# Substitutions in a minibinder against a yeast KH domain

The target is the KH domain of heterogeneous nuclear rnp K-like protein 2 from Saccharomyces cerevisiae.

Target sequence: NTRIELKIPELYVGAIIGRGMNRIKNLKTFTKTNIVVERKDDDDKDENFRKFIITSKFPKNVKLAESML

Starting binder sequence: SPEEAADEAELKEPLTKDMTFEQLREKGLVAMIRLVKLAKKSPKGARVFNRTFDAGTNPKGKGELREAIIAARKLVRQQ

Folding the sequences together gives this model.
């Protein structure tokens, strides 16, 4: 499996996830990837960023999902 | 390469009426992967890319998805 980790500015997280998490659900379905959004840590020094993890058997699909965030 | 040849063969396969929405969405995925670089550089590329994605989110819009894939494939061939 291919796995990438991304740090996304918190400002953009809502737009990526979409209302009711619909956008990110559609991204996962269409690209055949798993996308996990890590919970914020109270002690995390990167408070302005959220970690997204994208995995799939197919590297091209991971690249596509990354490009669509 | 064998992977590139397989992608090219898939992009030439006819989009038949008996394909399910999910089968068409898989054809759209292949086309979108081939368009991603153009979509980042070009408003036309971005519009065609996004049209295919949007159509793939509506299972009742199989015809729209087919048309979006046709447009996407045309743009892939022009690259």
């Amino acid at each position: 499996n291919t796995r990438i980790e991304l740090k996304i500015p918190e400002l953009y997280v809502g737009a990526i996830i979409g209302r009711g998490m619909n956008r990110i659900k559609n991204l996962k379905t269409f690209t055949k990837t798993n996308i996990v959004v890590e919970r914020k840590d109270d002690d995390d020094k990167d408070e302005n960023f959220r970690k997204f993890i994208i995995t799939s058997k197919f590297p091209k699909n991971v690249k596509l999902a990354e490009s669509m965030l | 390469s064998p992977e590139e040849a397989a992608d090219e063969a898939e992009l030439k396969e006819p989009l038949t009426k008996d394909m399910t929405f999910e089968q068409l969405r898989e054809k759209g995925l292949v086309a979108m992967i081939r368009l991603v670089k153009l979509a980042k550089k070009s408003p036309k590329g971005a519009r065609v890319f996004n049209r295919t994605f949007d159509a793939g989110t509506n299972p009742k819009g199989k015809g729209e998805l087919r048309e979006a894939i046709i447009a996407a494939r045309k743009l892939v061939r022009q690259q």

Every structure described here, and every gain, loss or lack of change, is computed rather than measured.

## Step 1: I33V

The starting design is the first template, the best design so far, on which a substitution is made and against which it is judged. I33V shortens a side chain in binder helix 2 that rests against target K60 and L64.

The variant ranks worse, and I33 stays. No reliable bound arrangement emerges, so the contacts of valine are unknown. Losing a carbon may loosen the fit against the leucine and the hydrocarbon stem of the lysine.

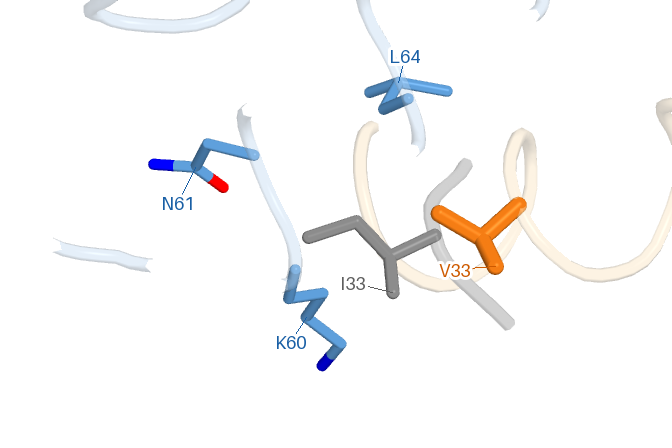
I33V is shown near target K60, N61 and L64, with the old side chain in gray, the new one in orange and target residues in blue. Here and below, any dashes link polar atoms that lie close in one sampled model; the discussion ignores those that don't recur across predictions.

## Step 2: F49E

F49, in binder helix 3, lies against target L64 and M68. F49E exchanges its aromatic ring for an acidic side chain.

This design ranks worse than the template and cannot be placed on the target with confidence. A carboxylate prefers water or polar partners, so it probably suits these nonpolar neighbors poorly.

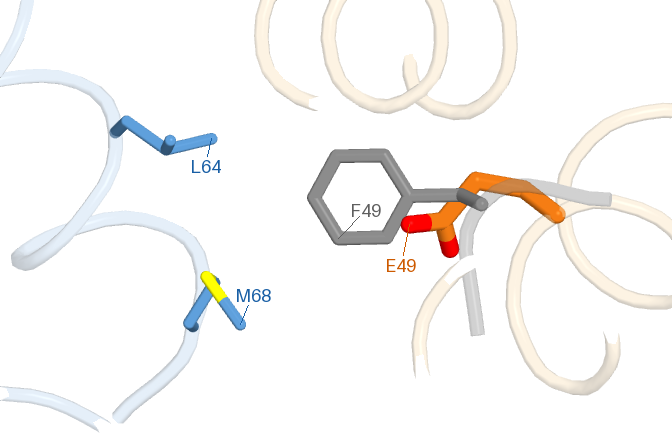
F49E is laid onto the template's pose beside target L64 and M68.

## Step 3: D7E

In binder helix 1, D7 forms a salt bridge with target K60. D7E keeps the charge and adds a methylene group.

The result ranks worse, so D7 remains. With the binding mode uncertain, no contact explains the loss, although this template may be sensitive to where the charge sits.

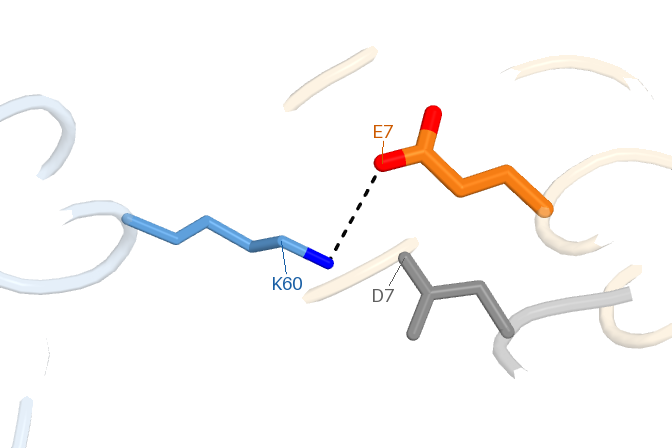
D7E is shown with target K60.

## Step 4: E3N

E3, a turn earlier in binder helix 1, leans on target K60. E3N makes it shorter and neutral.

Asparagine ranks worse and is set aside. The complex is too uncertain to interpret, but less negative charge near the lysine could matter in this template.

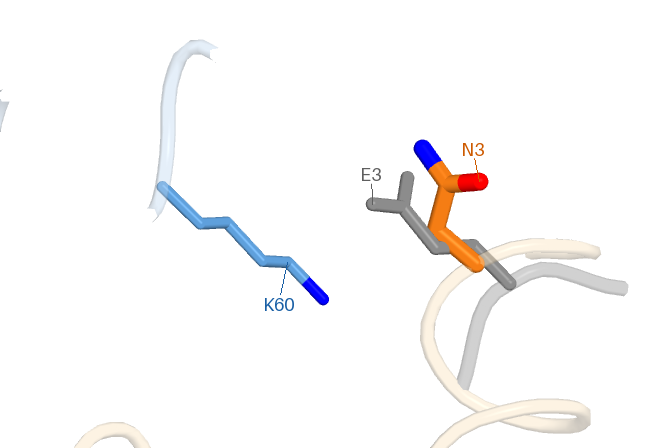
E3N is overlaid on the template's pose near target K60.

## Step 5: T57N

T57N replaces a small, branched side chain in binder helix 3 with an amide. The threonine touches target N26.

Against the template, the variant ranks worse. It has no dependable pose to show whether the two amides pair. Threonine's compact shape and methyl group may simply fit this spot more closely.

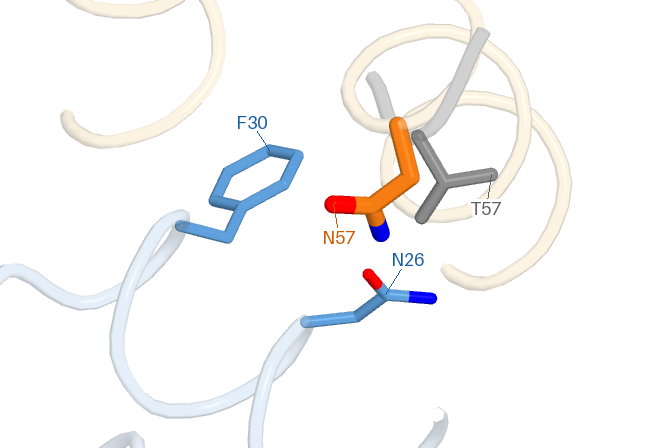
T57N appears with target N26 and F30.

## Step 6: E3W

E3W puts a large indole ring in place of the binder glutamate that touches target K60.

The design ranks worse, leaving the template unchanged, and its placement is unresolved. Tryptophan and asparagine differ greatly in size, so their shared loss of charge is a possible cause in this background.

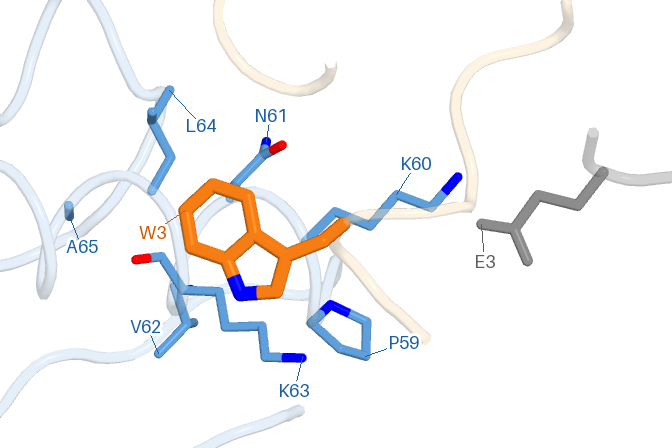
E3W is laid onto the template's pose alongside target residues P59 through A65.

## Step 7: T52V

T52, in binder helix 3, only grazes target F30. T52V swaps its hydroxyl for a methyl group while preserving its shape.

This variant ranks far better and becomes the template. Valine also only grazes F30, so the contacts do not explain the size of the gain. A nonpolar group may be easier to accommodate beside the ring, or it may steady the binder's own fold.

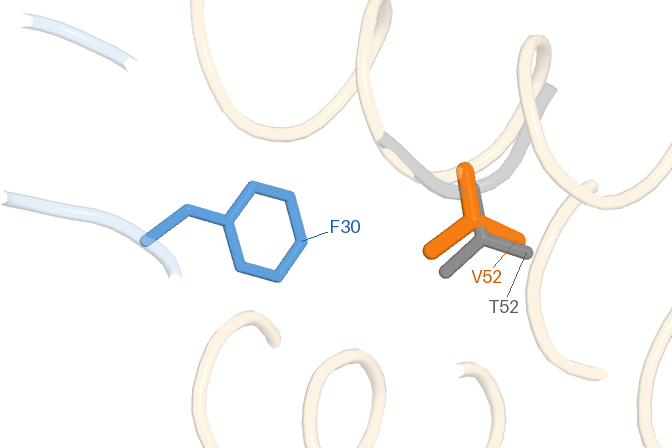
T52V is shown next to target F30.

## Step 8: L29F

In the template carrying V52, L29 of binder helix 2 sits against target F30, T31 and K32. L29F introduces an aromatic ring there.

Phenylalanine ranks far worse and is dropped. No convincing complex is predicted. A broad, rigid ring plausibly crowds this site, where a target helix gives way to a loop.

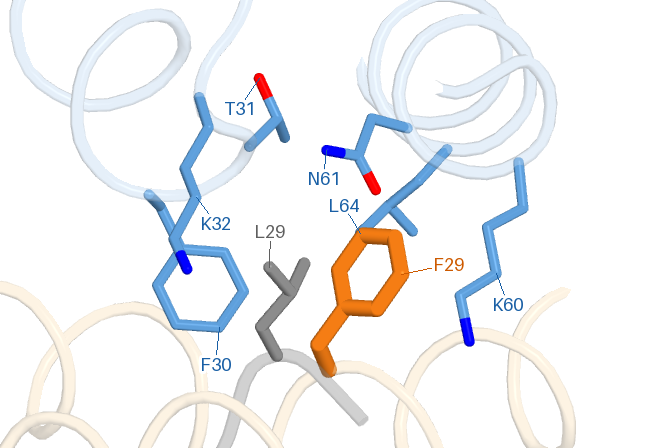
L29F is shown among target F30, T31, K32, K60, N61 and L64.

## Step 9: L29R

L29R replaces the same leucine, in contact with target F30, T31 and K32, with a long, positively charged side chain.

The design ranks better, and R29 joins V52 in the template. Arginine keeps those contacts, reaches target L64 and donates a hydrogen bond to the backbone of target F30. Binder V52 and T57 now settle against F30, while binder V36 shifts from target L64 to S67.

There are apparent costs: R29 lies near the like charge of target K32, and binder E26 loses its salt bridge to that lysine. The hydrogen bond and added packing seem to outweigh them. Unlike a rigid ring, arginine can bend along a surface and still deliver a polar tip.

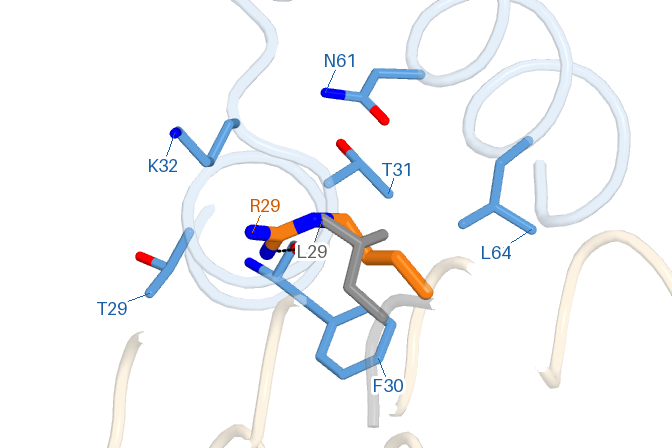
L29R is shown among target T29, F30, T31, K32, N61 and L64.

## Step 10: E26D

E26, in binder helix 2, now forms a salt bridge with target K60. E26D shortens its reach.

The variant ranks about the same, so the template keeps E26. Aspartate lacks the bridge and merely brushes target K32, suggesting that this ion pair adds little to predicted binding.

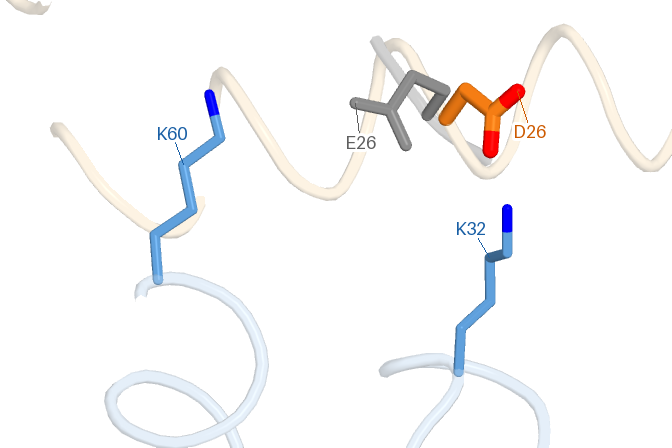
E26D appears with target K32 and K60.

## Step 11: F49Y

F49Y adds a hydroxyl to the binder ring that contacts target L64 and M68.

Tyrosine ranks better and is carried forward with R29 and V52. It stays against M68, while binder M32 picks up L64. Binder R25 loses contact with target F30, and binder I33 with target L64.

The hydroxyl has no identified hydrogen bond partner on the target, so the gain may come from redistributed packing. Taken with F49E, the result suggests that this position accepts a polar tip provided a ring remains to cover the methionine.

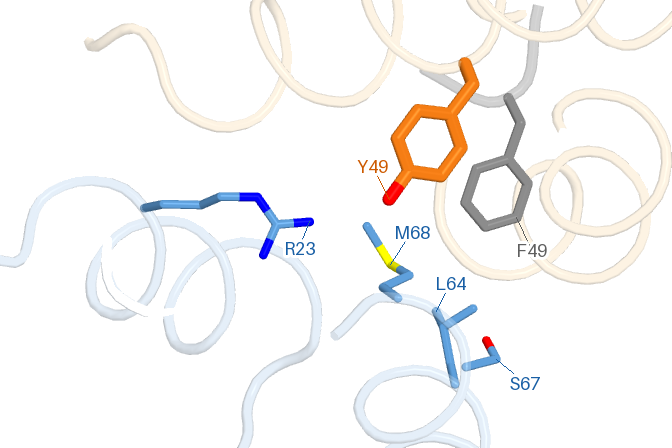
F49Y is shown with target R23, L64, S67 and M68.

## Step 12: D7E

D7E is now made on the template carrying R29, Y49 and V52, in which binder D7 still pairs with target K60.

This time it ranks about the same, and D7 is retained. E7 makes no lasting target contact, but binder E26 forms a salt bridge with K60 and may compensate. The contrast with step 3 shows that a substitution's effect can depend on the surrounding sequence.

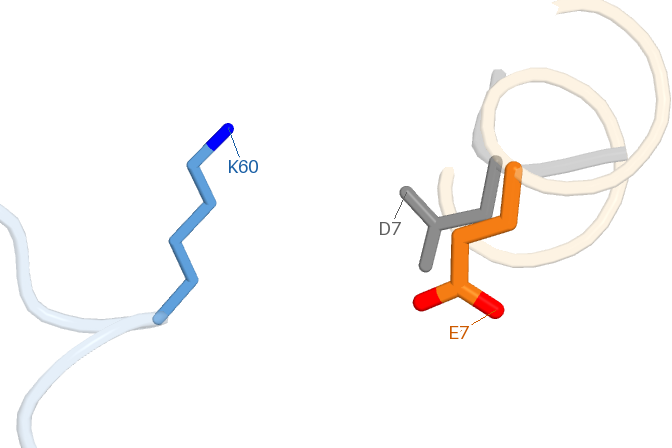
D7E is drawn beside target K60.

## Step 13: D7Y

D7Y replaces the binder aspartate that pairs with target K60 with an uncharged aromatic residue.

The ranking is essentially unchanged, and the template stands. Tyrosine finds no steady partner on the target, and binder E26 again takes up K60. The bridge from position 7 appears replaceable in this background.

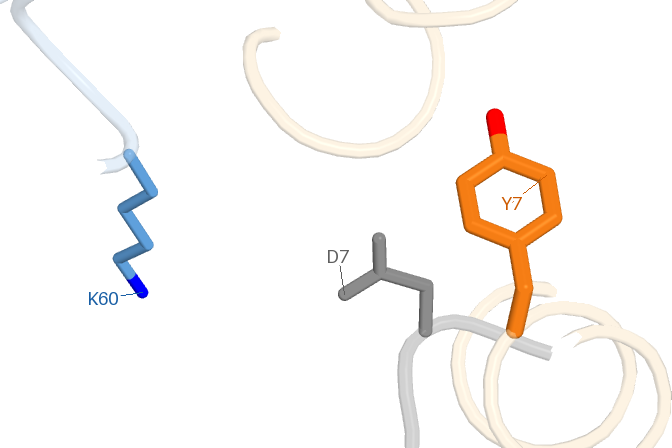
D7Y is drawn beside target K60.

## Step 14: F53P

F53, in binder helix 3, nestles among target N26, L27, F30 and M68. F53P puts proline in its place.

The variant ranks far worse and is discarded, with no trustworthy bound structure. Proline both removes the aromatic surface and lacks the backbone NH needed for helical hydrogen bonding. Either could explain the loss, and this step cannot separate them.

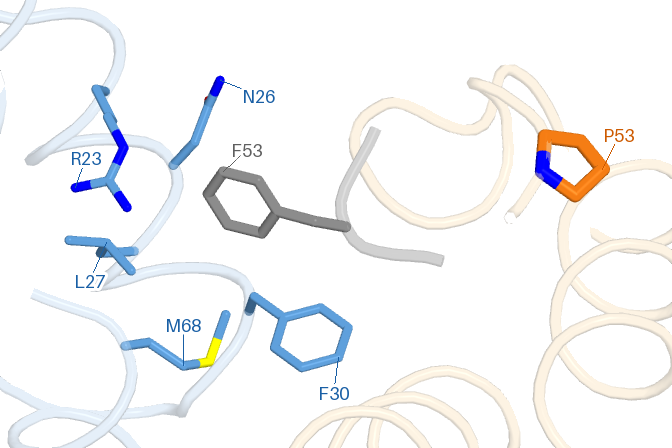
F53P is overlaid on the template's pose with target R23, N26, L27, F30 and M68.

## Step 15: E3Y

Binder E3 makes only glancing contact with target K60 in the current template. E3Y substitutes a neutral aromatic side chain.

The two designs rank about level, so E3 stays. Tyrosine has no persistent target contact. Although neutral replacements ranked worse in the starting design, this template probably depends less on position 3.

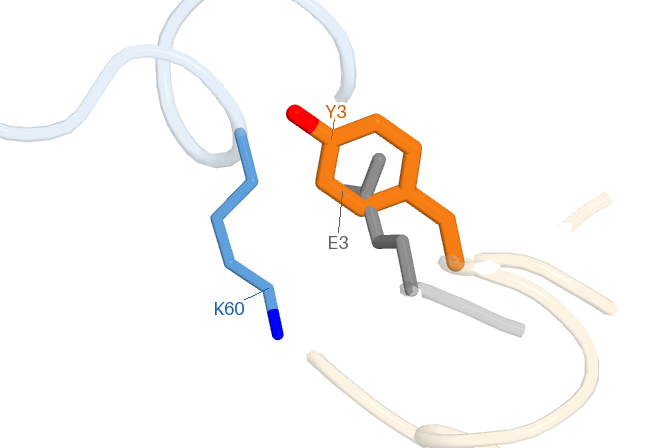
E3Y is shown near target K60.

## Step 16: T57Y

Binder T57 now rests against both target N26 and F30. T57Y gives it a much larger side chain that still bears a hydroxyl.

Tyrosine ranks far worse and is not kept. Its contacts cannot be assigned reliably, but the ring may be too large for the space. Since asparagine also ranked worse, the site seems to favor threonine's compact, branched shape.

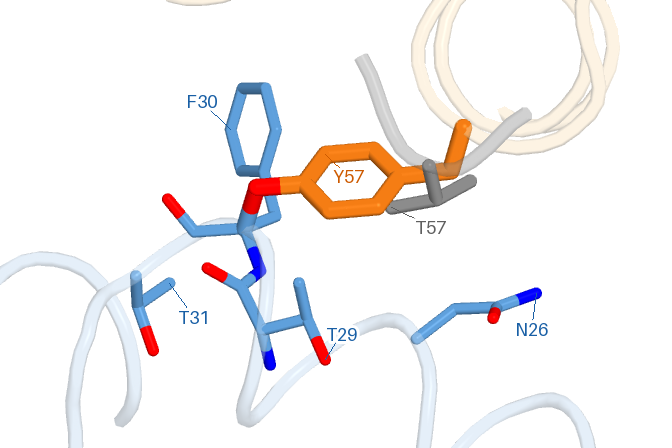
T57Y is shown with target N26, T29, F30 and T31.

## The design with L29R, F49Y and T52V

The best design overall is the template from step 11. It ranks far better than the start, and its interface is predicted with confidence.

Final binder sequence: SPEEAADEAELKEPLTKDMTFEQLREKGRVAMIRLVKLAKKSPKGARVYNRVFDAGTNPKGKGELREAIIAARKLVRQQ

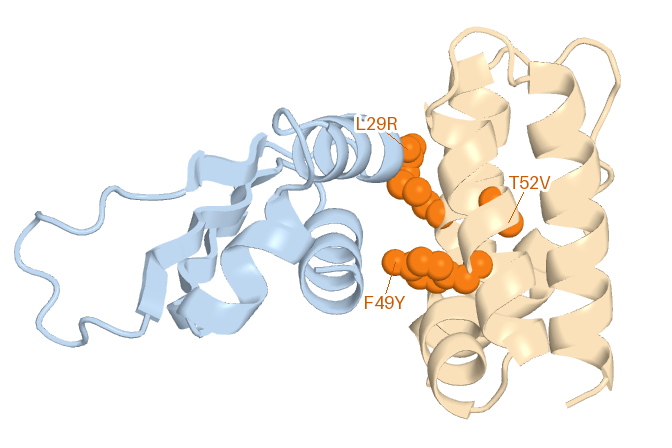
The whole complex shows the target in pale blue and the binder in pale orange, with the side chains from L29R, F49Y and T52V as orange spheres.

## What this target wants from a binder

The predictions favor a largely nonpolar face, built from binder helices 2 and 3, that covers target F30, L64 and M68. Binder M32 touches all of these, although it is never varied. Aromatic F53 spans target N26, L27, F30 and M68, and a ring at binder position 49, preferably tyrosine, adds cover over M68.

Around target F30, compact side chains are favored: valine at binder position 52, which gives the largest gain, and threonine at 57. Position 29 does best with arginine, whose flexible chain lies along the target while its tip bonds to the F30 backbone. Acidic binder residues near target K60 appear to matter in the starting design, but in later templates positions 3, 7 and 26 each tolerate substitution.

The predictions disfavor bulky rings at binder positions 29 and 57 and proline at 53 most strongly. Judged in the starting design, glutamate at 49, asparagine at 57 and the shorter valine at 33 are also best avoided.